# Designing a minibinder against a DUF111 family protein

A binder for this site on a DUF111 family protein from Eubacteriales has to satisfy several kinds of chemistry at once. The target offers backbone groups along its strands, hydrophobic side chains between strand and helix, and many charged residues nearby.

Target sequence: MNGEIFSYLYEKLFEIGALDVYTQSIYMKKNRPAVKLSVLCIEKDLNNICTEILKQTTTFGVRYKKLSRMVLERRNIKVKSKFGNIFIKVAYYDGRILKYTPEYEQCKEISKNFNIPIRVVYDEINHEISKYIKTLSKGD

Starting binder: MSEEDEEEREERRIANIISYYLEEADEETREEALEYARENGGDDPRKRAYYMADYLEDNVGLDNFHIDFFSV

Structure prediction before any mutation:
């Protein structure tokens, strides 16, 4: 399919309210190349988006499904570090901290501002987080 | 696709996320999202939007639909 047609379709779908649009290269039976186009949206836009796809492409039909997800309880918490206050995302399971992660864009900005390799920033931030998490565990 | 086209697509995606998820959020979550965006984005409206959308996607439950089709 023509890349210009896909670019136009992407613009139109986002104008209608699509939350994401992406493609995957695939091979169908008899090893014929094809593209799977996918759109993520909310229910109120479903009909309009499906209609636009049918109007703008050669497909005779689209498939859709409601997505269910299982998510951990999550909080963004502020932790003091040598680089200033940072936000980390903490996930819980069964009332206990399961995992935590610093935010990538925040780490990238620290790396640039302090002229420190990003891996060193991650190491320092993870060290600060570990200390903070230990204080929470002792309070339990 | 050019870097400018990708950036414009990302901005549209972020705007749509904010529009829908902010409406679904309760007042506490809205206040938290604003604080998160302000602290991480400072005075940069593009960074504020990025962090606002990031917070809302993680903290607001909004049902989504996946639509697909094949094109040859």
């Amino acid at each position: 399919m023509n890349g210009e047609i896909f670019s136009y379709l992407y613009e139109k779908l986002f104008e209608i309210g699509a939350l994401d649009v992406y493609t995957q290269s695939i091979y169908m039976k008899k090893n014929r190349p094809a593209v799977k186009l996918s759109v993520l949206c909310i229910e109120k836009d479903l009909n309009n988006i499906c209609t636009e796809i049918l109007k703008q492409t050669t497909t005779f039909g689209v498939r859709y499904k409601k997505l269910s997800r299982m998510v951990l309880e999550r909080r963004n918490i502020k932790v003091k570090s040598k680089f200033g206050n940072i936000f980390i995302k903490v996930a819980y399971y069964d009332g206990r901290i399961l995992k935590y992660t610093p935010e990538y864009e925040q780490c990238k900005e620290i790396s640039k501002n302090f002229n420190i390799p990003i891996r060193v920033v991650y190491d320092e931030i993870n060290h600060e987080i570990s200390k903070y998490i230990k204080t929470l565990s002792k309070g339990d | 696709m050019s870097e400018e086209d990708e950036e414009e697509r990302e901005e549209r995606r972020i705007a749509n996320i904010i529009s829908y998820y902010l409406e679904e959020a309760d007042e506490e979550t809205r206040e938290e999202a604003l604080e998160y965006a302000r602290e991480n984005g400072g005075d940069d409206p593009r960074k504020r939007a990025y962090y606002m959308a990031d917070y809302l996607e993680d903290n607001v439950g909004l049902d989504n639909f996946h639509i697909d089709f094949f094109s040859v």

The 72-residue binder has three helices, followed by a loop and a strand that hydrogen-bonds to the target's backbone. All structures and effects on binding described here are computed rather than measured. Each trial mutates the best design so far, called the template, and is compared with it. Mutations always refer to the binder.

## The binder's strand

Trial 1. After I67->W, the binder is predicted to show a large loss in affinity relative to the template. The strand's I67 forms backbone hydrogen bonding with target V39 and nestles among target L46, I49, C50, V62 and Y64. The tryptophan variant has no reliably modelled binding position, which suggests that its double ring is too bulky for this pocket.

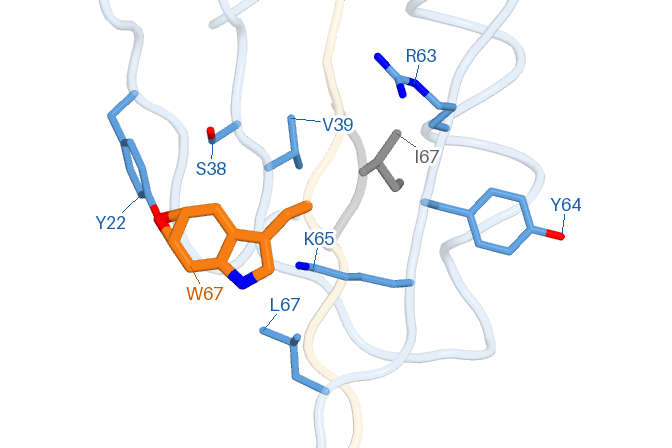
I67->W near target V39, R63 and Y64, with the old side chain gray, the new one orange and target residues blue. Dashes in these pictures mark polar contacts in a single prediction; some don't hold up in repeat predictions, and the text doesn't count them.

Trial 2. With I67->V in place, the binder is expected to roughly match the template. Valine, one carbon smaller, no longer reaches target L46 and I49 but keeps the backbone bond and the other three packing partners. Partial filling of the pocket seems sufficient. The template retains I67.

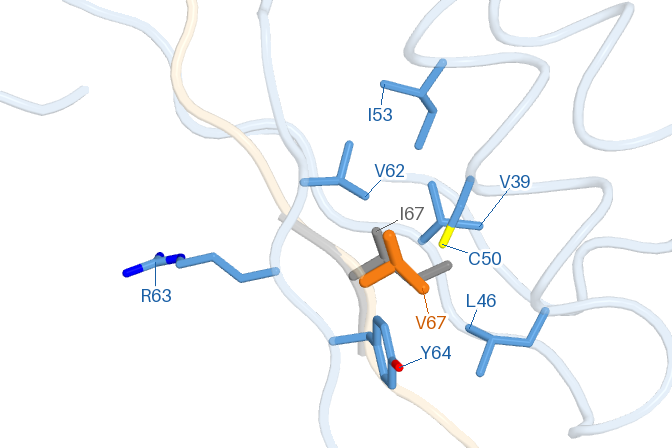
I67->V among target L46, C50, V62 and Y64.

Trial 3. F69->L impairs predicted binding. Two positions further along the strand, F69 lies against target L37, I53, T57, T59 and V62. Leucine is also hydrophobic but may fit this surface less well; the variant's placement is too uncertain to show how.

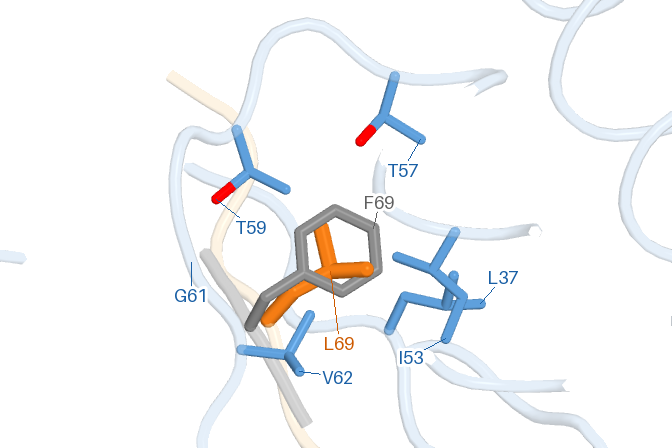
F69->L beside target L37, I53, T59 and V62.

## The helices and the loop

Trial 4. The computed verdict on N16->L + E39->I is detrimental. In helix 1, N16 hydrogen-bonds to the backbone of target F14 and A18. In helix 2, E39 forms a salt bridge with target K78. Neither hydrocarbon replacement can make such bonds, and the variant finds no dependable position on the target. Either mutation, or both, could be responsible.

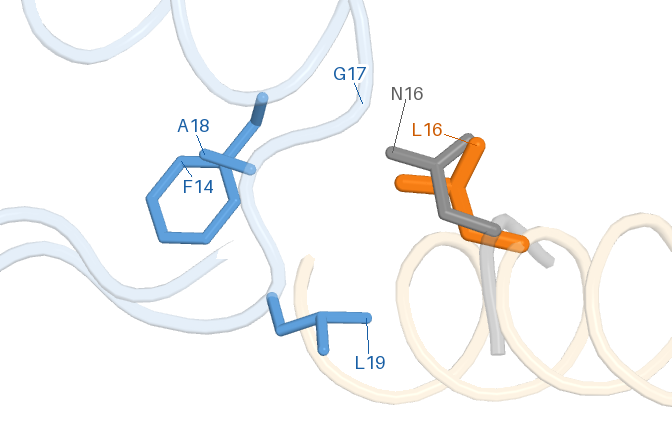
N16->L beside target F14, G17 and A18.

Trial 5. After N40->L + G61->D, the binder shows a predicted gain in affinity. In helix 2, L40 keeps the asparagine's contact with target F87 and adds Q106. In the loop, D61 forms a salt bridge with target R69, which glycine only grazed. A nonpolar group against a ring and an acid beside an arginine are both plausible sources of the gain. The pair enters the template.

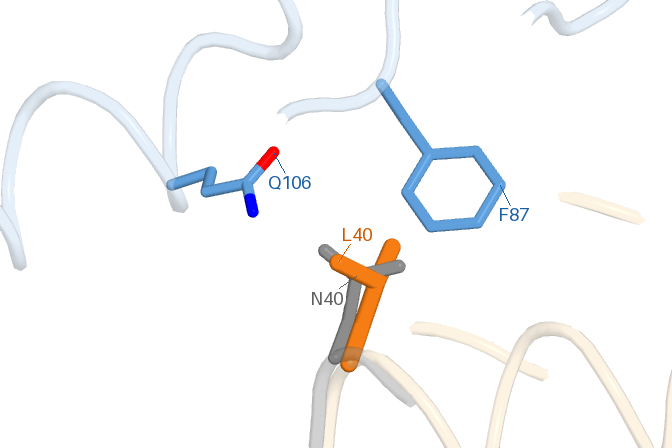
N40->L next to target F87 and Q106.

Trial 6. With R12->L in place, the binder appears to match the template in predicted affinity. Both side chains rest on target F14 from helix 1, so this contact seems not to need a charge. R12 stays.

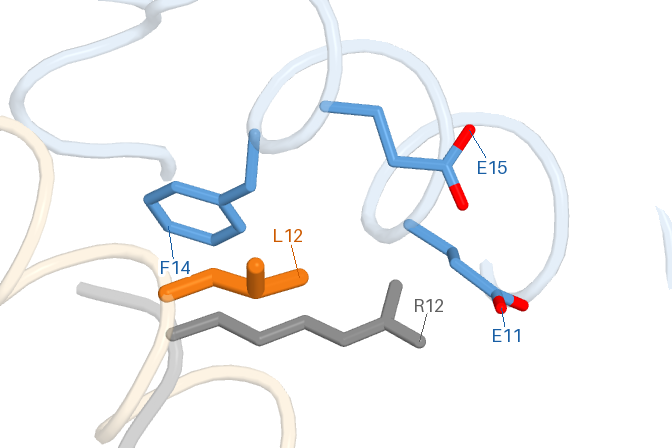
R12->L near target E11, F14 and E15.

## Side chains along the strand

Trial 7. I67->K + F69->L severely impairs modelled binding. Both binder positions lose their close packing and their backbone bonds to target V39 and L37. F69->L is already unfavorable alone, and the cost of placing a charged lysine at a hydrophobic pocket probably adds to the damage.

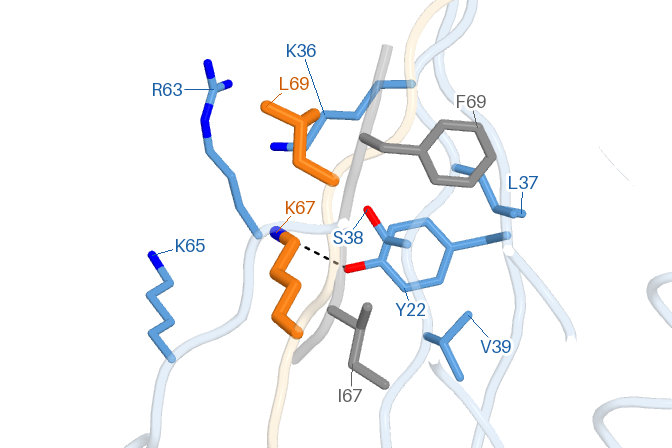
I67->K + F69->L near target K36, L37, V39 and R63.

Trial 8. The H66->R variant is predicted to be beneficial. Histidine hydrogen-bonds to target Y22 and S38. Arginine gives up those bonds, keeps the backbone pairing with target K65 and adds packing against target L40. Binder D68 meanwhile trades its salt bridge with target K36 for a hydrogen bond to S38. The extra packing may help, but the contacts do not fully explain the gain, especially as arginine brings positive charge close to target K65. R66 is carried forward.

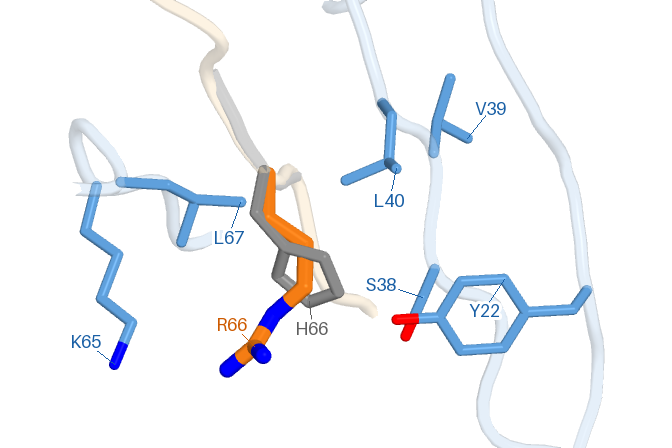
H66->R among target Y22, S38, L40 and K65.

## Packing by the helices and strand

Trial 9. After Y36->M, the binder is expected to show parity with the template. Methionine covers target N76 and F87 much as tyrosine does, so an aromatic ring appears optional at this helix 2 position. Y36 is retained.

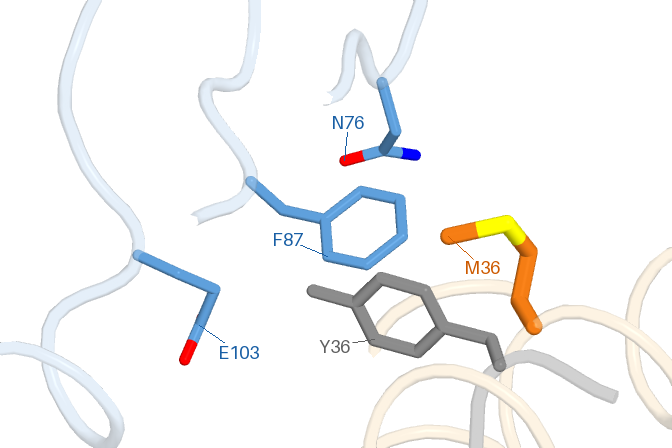
Y36->M beside target N76, F87 and E103.

Trial 10. With Y51->F + F69->I + F70->Y in place, the model has the binder about level with the template. In helix 3, F51 still touches target E103 and E105. On the strand, I69 holds target L37, I53 and T59 but loses T57 and V62, while Y70 holds target I26 and K36 but loses M28. None is adopted.

Isoleucine is tolerated at position 69 in this combination, although leucine is unfavorable in trial 3, so size alone is an inadequate explanation. Isoleucine's branching near the backbone may suit a strand better, though the accompanying mutations cloud the comparison.

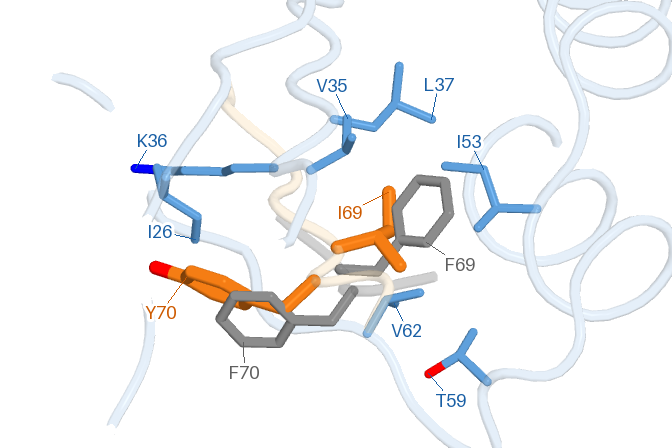
F69->I + F70->Y near target I26, K36, L37 and I53.

Trial 11. When introduced together, N59->M + N64->L + I67->V improve predicted binding. At the end of helix 3, M59 lies against target R74 and R75, where asparagine made only glancing contact with the surface. L64 preserves the loop's backbone bond to target L67, and V67 again releases target L46 and I49. Elsewhere, binder R12 and E35 gain salt bridges with target E15 and K78, respectively.

Since I67->V alone is neutral in trial 2, the gain more likely comes from the other two mutations, perhaps through methionine packing on the arginines' hydrocarbon stems. All three join the template.

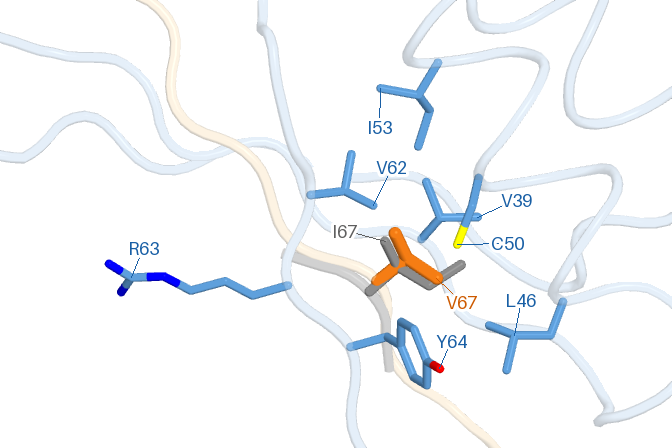
I67->V surrounded by target V39, C50, V62 and Y64.

Trial 12. The computed verdict on E3->Y + V67->I is inconsequential. Binder position 3 makes no lasting target contact with either side chain. Isoleucine regains target L46 and I49 without evident benefit, and the template is unchanged.

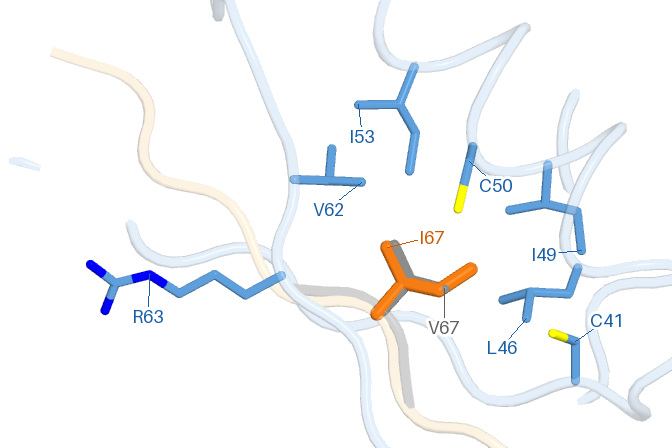
V67->I near target L46, I49, C50 and V62.

## The strand and its helical neighbors

Trial 13. After F65->Y, predicted affinity stays about equal to the template's. Both rings at the start of the strand contact target E43, L46, Y64, K65 and K66, and the backbone bond to target C41 persists. The added hydroxyl finds no new partner, and F65 stays.

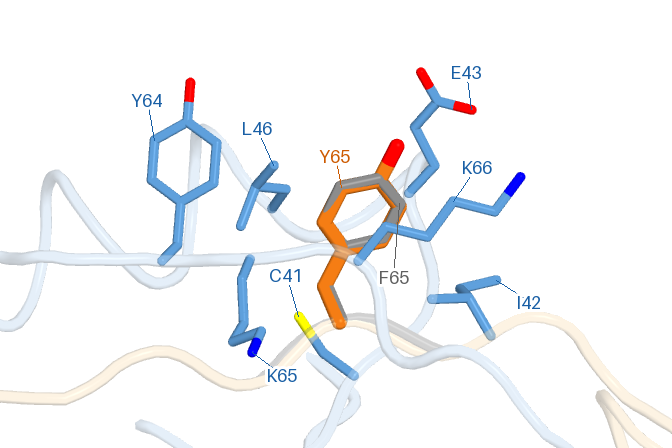
F65->Y among target E43, L46, Y64 and K66.

Trial 14. With only V67->I in place, the binder is expected to match the template. Contact with target L46 and I49 returns, as in trial 12. This single reversal supports the view that valine is not the source of the gain in trial 11. The template keeps V67.

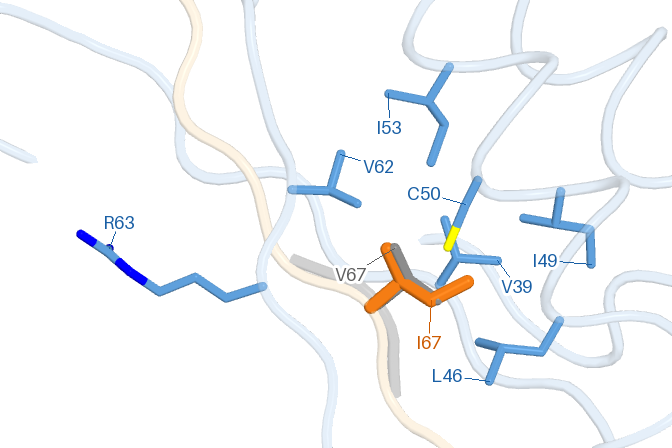
V67->I beside target V39, L46, I49 and C50.

Trial 15. V67->Q weakens predicted binding. Glutamine keeps the backbone bond and packs against target V39, L46, V62 and Y64, but loses C50. Its amide gains no hydrogen bond there, so the likely penalty is the burial of an unsatisfied polar group. V67 stays.

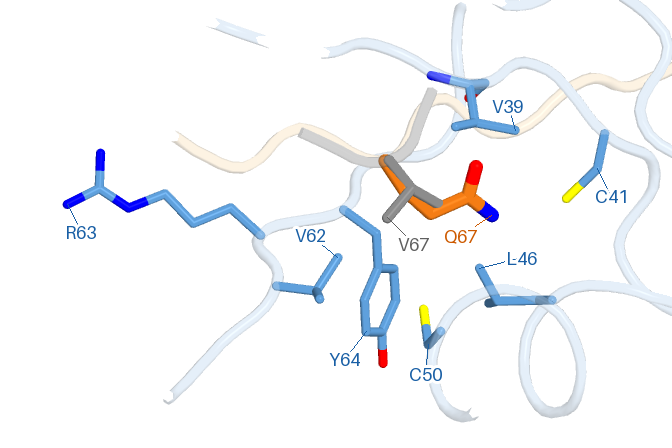
V67->Q among target V39, L46, C50 and V62.

Trial 16. The N16->S + E39->D variant is predicted to be detrimental and is set aside. Binder D39 preserves both the salt bridge with target K78 and the contact with F87. S16, however, loses the hydrogen bonds to the backbone of target F14 and A18 and merely brushes G17 and L19. This points to position 16, consistent with trial 4, although neither trial changes it alone.

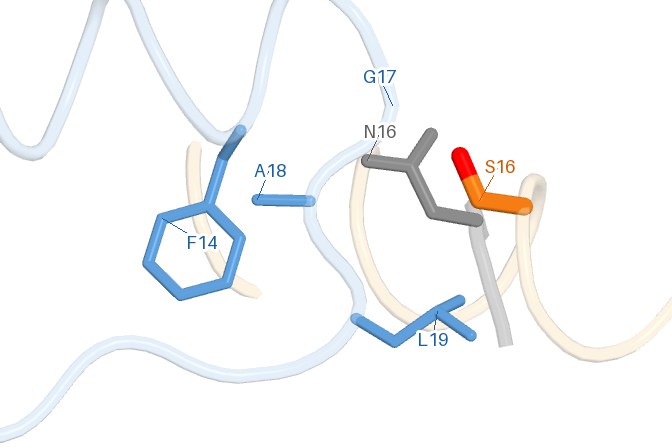
N16->S near target F14, G17, A18 and L19.

Trial 17. After F65->H + D68->N + S71->T, the binder shows parity with the template in the model. H65 keeps most of the phenylalanine's contacts but loses target Y64. N68 drops the hydrogen bond to target S38, and T71 adds packing on target M1 and F6. All three strand positions retain their backbone bonds, which may explain the tolerance, though gains and losses could also cancel. None is kept.

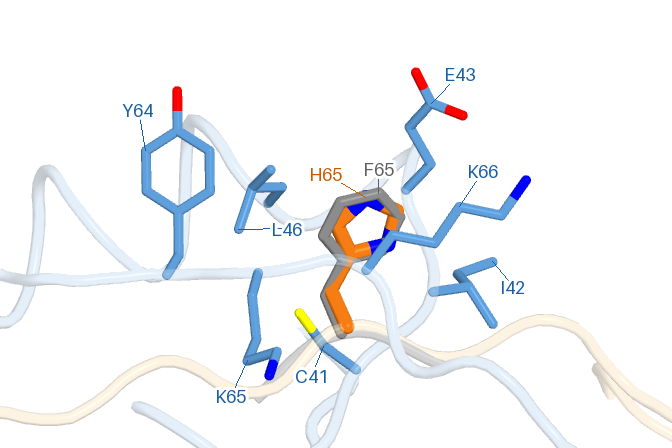
F65->H beside target C41, E43, L46 and K66.

Trial 18. With E4->L + F65->Y in place, the binder again appears to match the template's predicted affinity. Position 4 in helix 1 has no persistent target contact before or after, and Y65 reproduces the phenylalanine's contacts. Neither mutation is adopted.

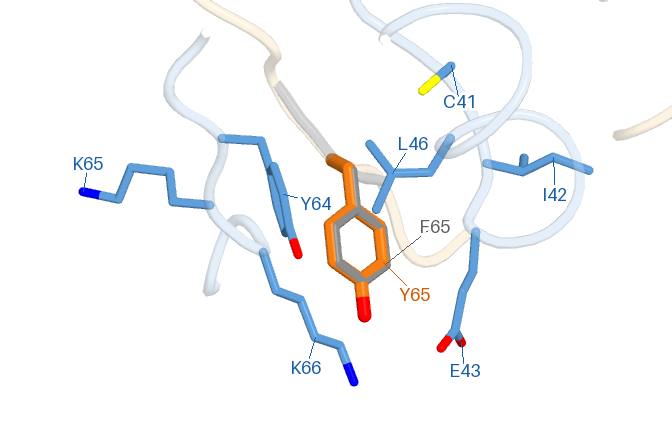
F65->Y near target C41, E43, L46 and Y64.

## Charge on helix 3

Trial 19. D54->K has no appreciable effect on predicted binding. The template's D54 makes no steady contact, whereas lysine forms a salt bridge with target E103. Elsewhere one salt bridge appears and two disappear. The new pair may be offset by these shifts or worth little in competition with water. D54 remains.

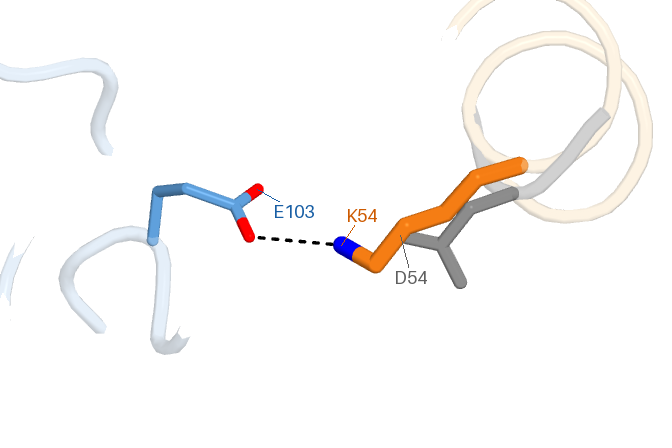
D54->K next to target E103.

## What this target wants

The best design is the template produced in trial 11, carrying N40->L + N59->M + G61->D + N64->L + H66->R + I67->V. It is predicted to bind far better than the starting binder, with a confidently modelled interface.

Final binder: MSEEDEEEREERRIANIISYYLEEADEETREEALEYARELGGDDPRKRAYYMADYLEDMVDLDLFRVDFFSV

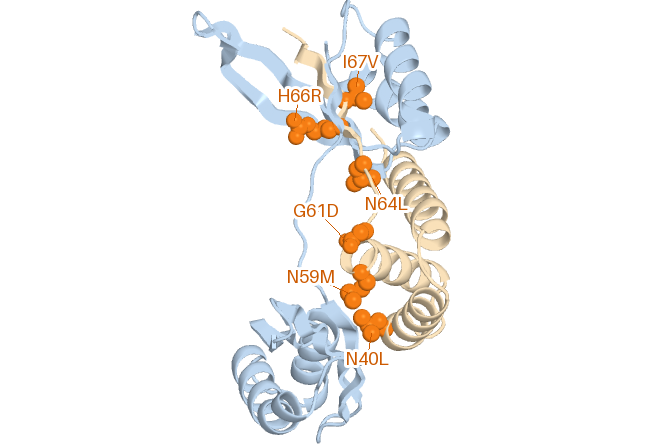
The final complex, with the target pale blue, the binder pale orange and side chains that differ from the start shown as orange spheres.

The predictions favor a binder strand, residues 65 to 71, whose backbone pairs with target V35, L37, V39 and C41 on one side and R63 and K65 on the other. Binder position 67 calls for a compact hydrophobic residue, valine or isoleucine, against target C50, V62 and Y64. Position 69 suits phenylalanine against target L37 and I53, with isoleucine tolerated in one combination. Position 65 accepts each ring tried, and position 66 prefers arginine to histidine.

Around the strand, the predictions favor keeping binder N16 on the target backbone at F14 and A18, and an acid at position 39 facing target K78. They also favor L40 against target F87 together with D61 near target R69 and R74, and M59 against target R74 and R75 together with L64. The evidence supports these as groups, without separating their members.

The changes to avoid are tryptophan, glutamine and probably lysine at binder position 67, leucine at 69, and probably any loss of N16's hydrogen bonds. Little predicted benefit comes from altering binder positions 3 and 4, which lie off the interface, or from adding a salt bridge at position 54.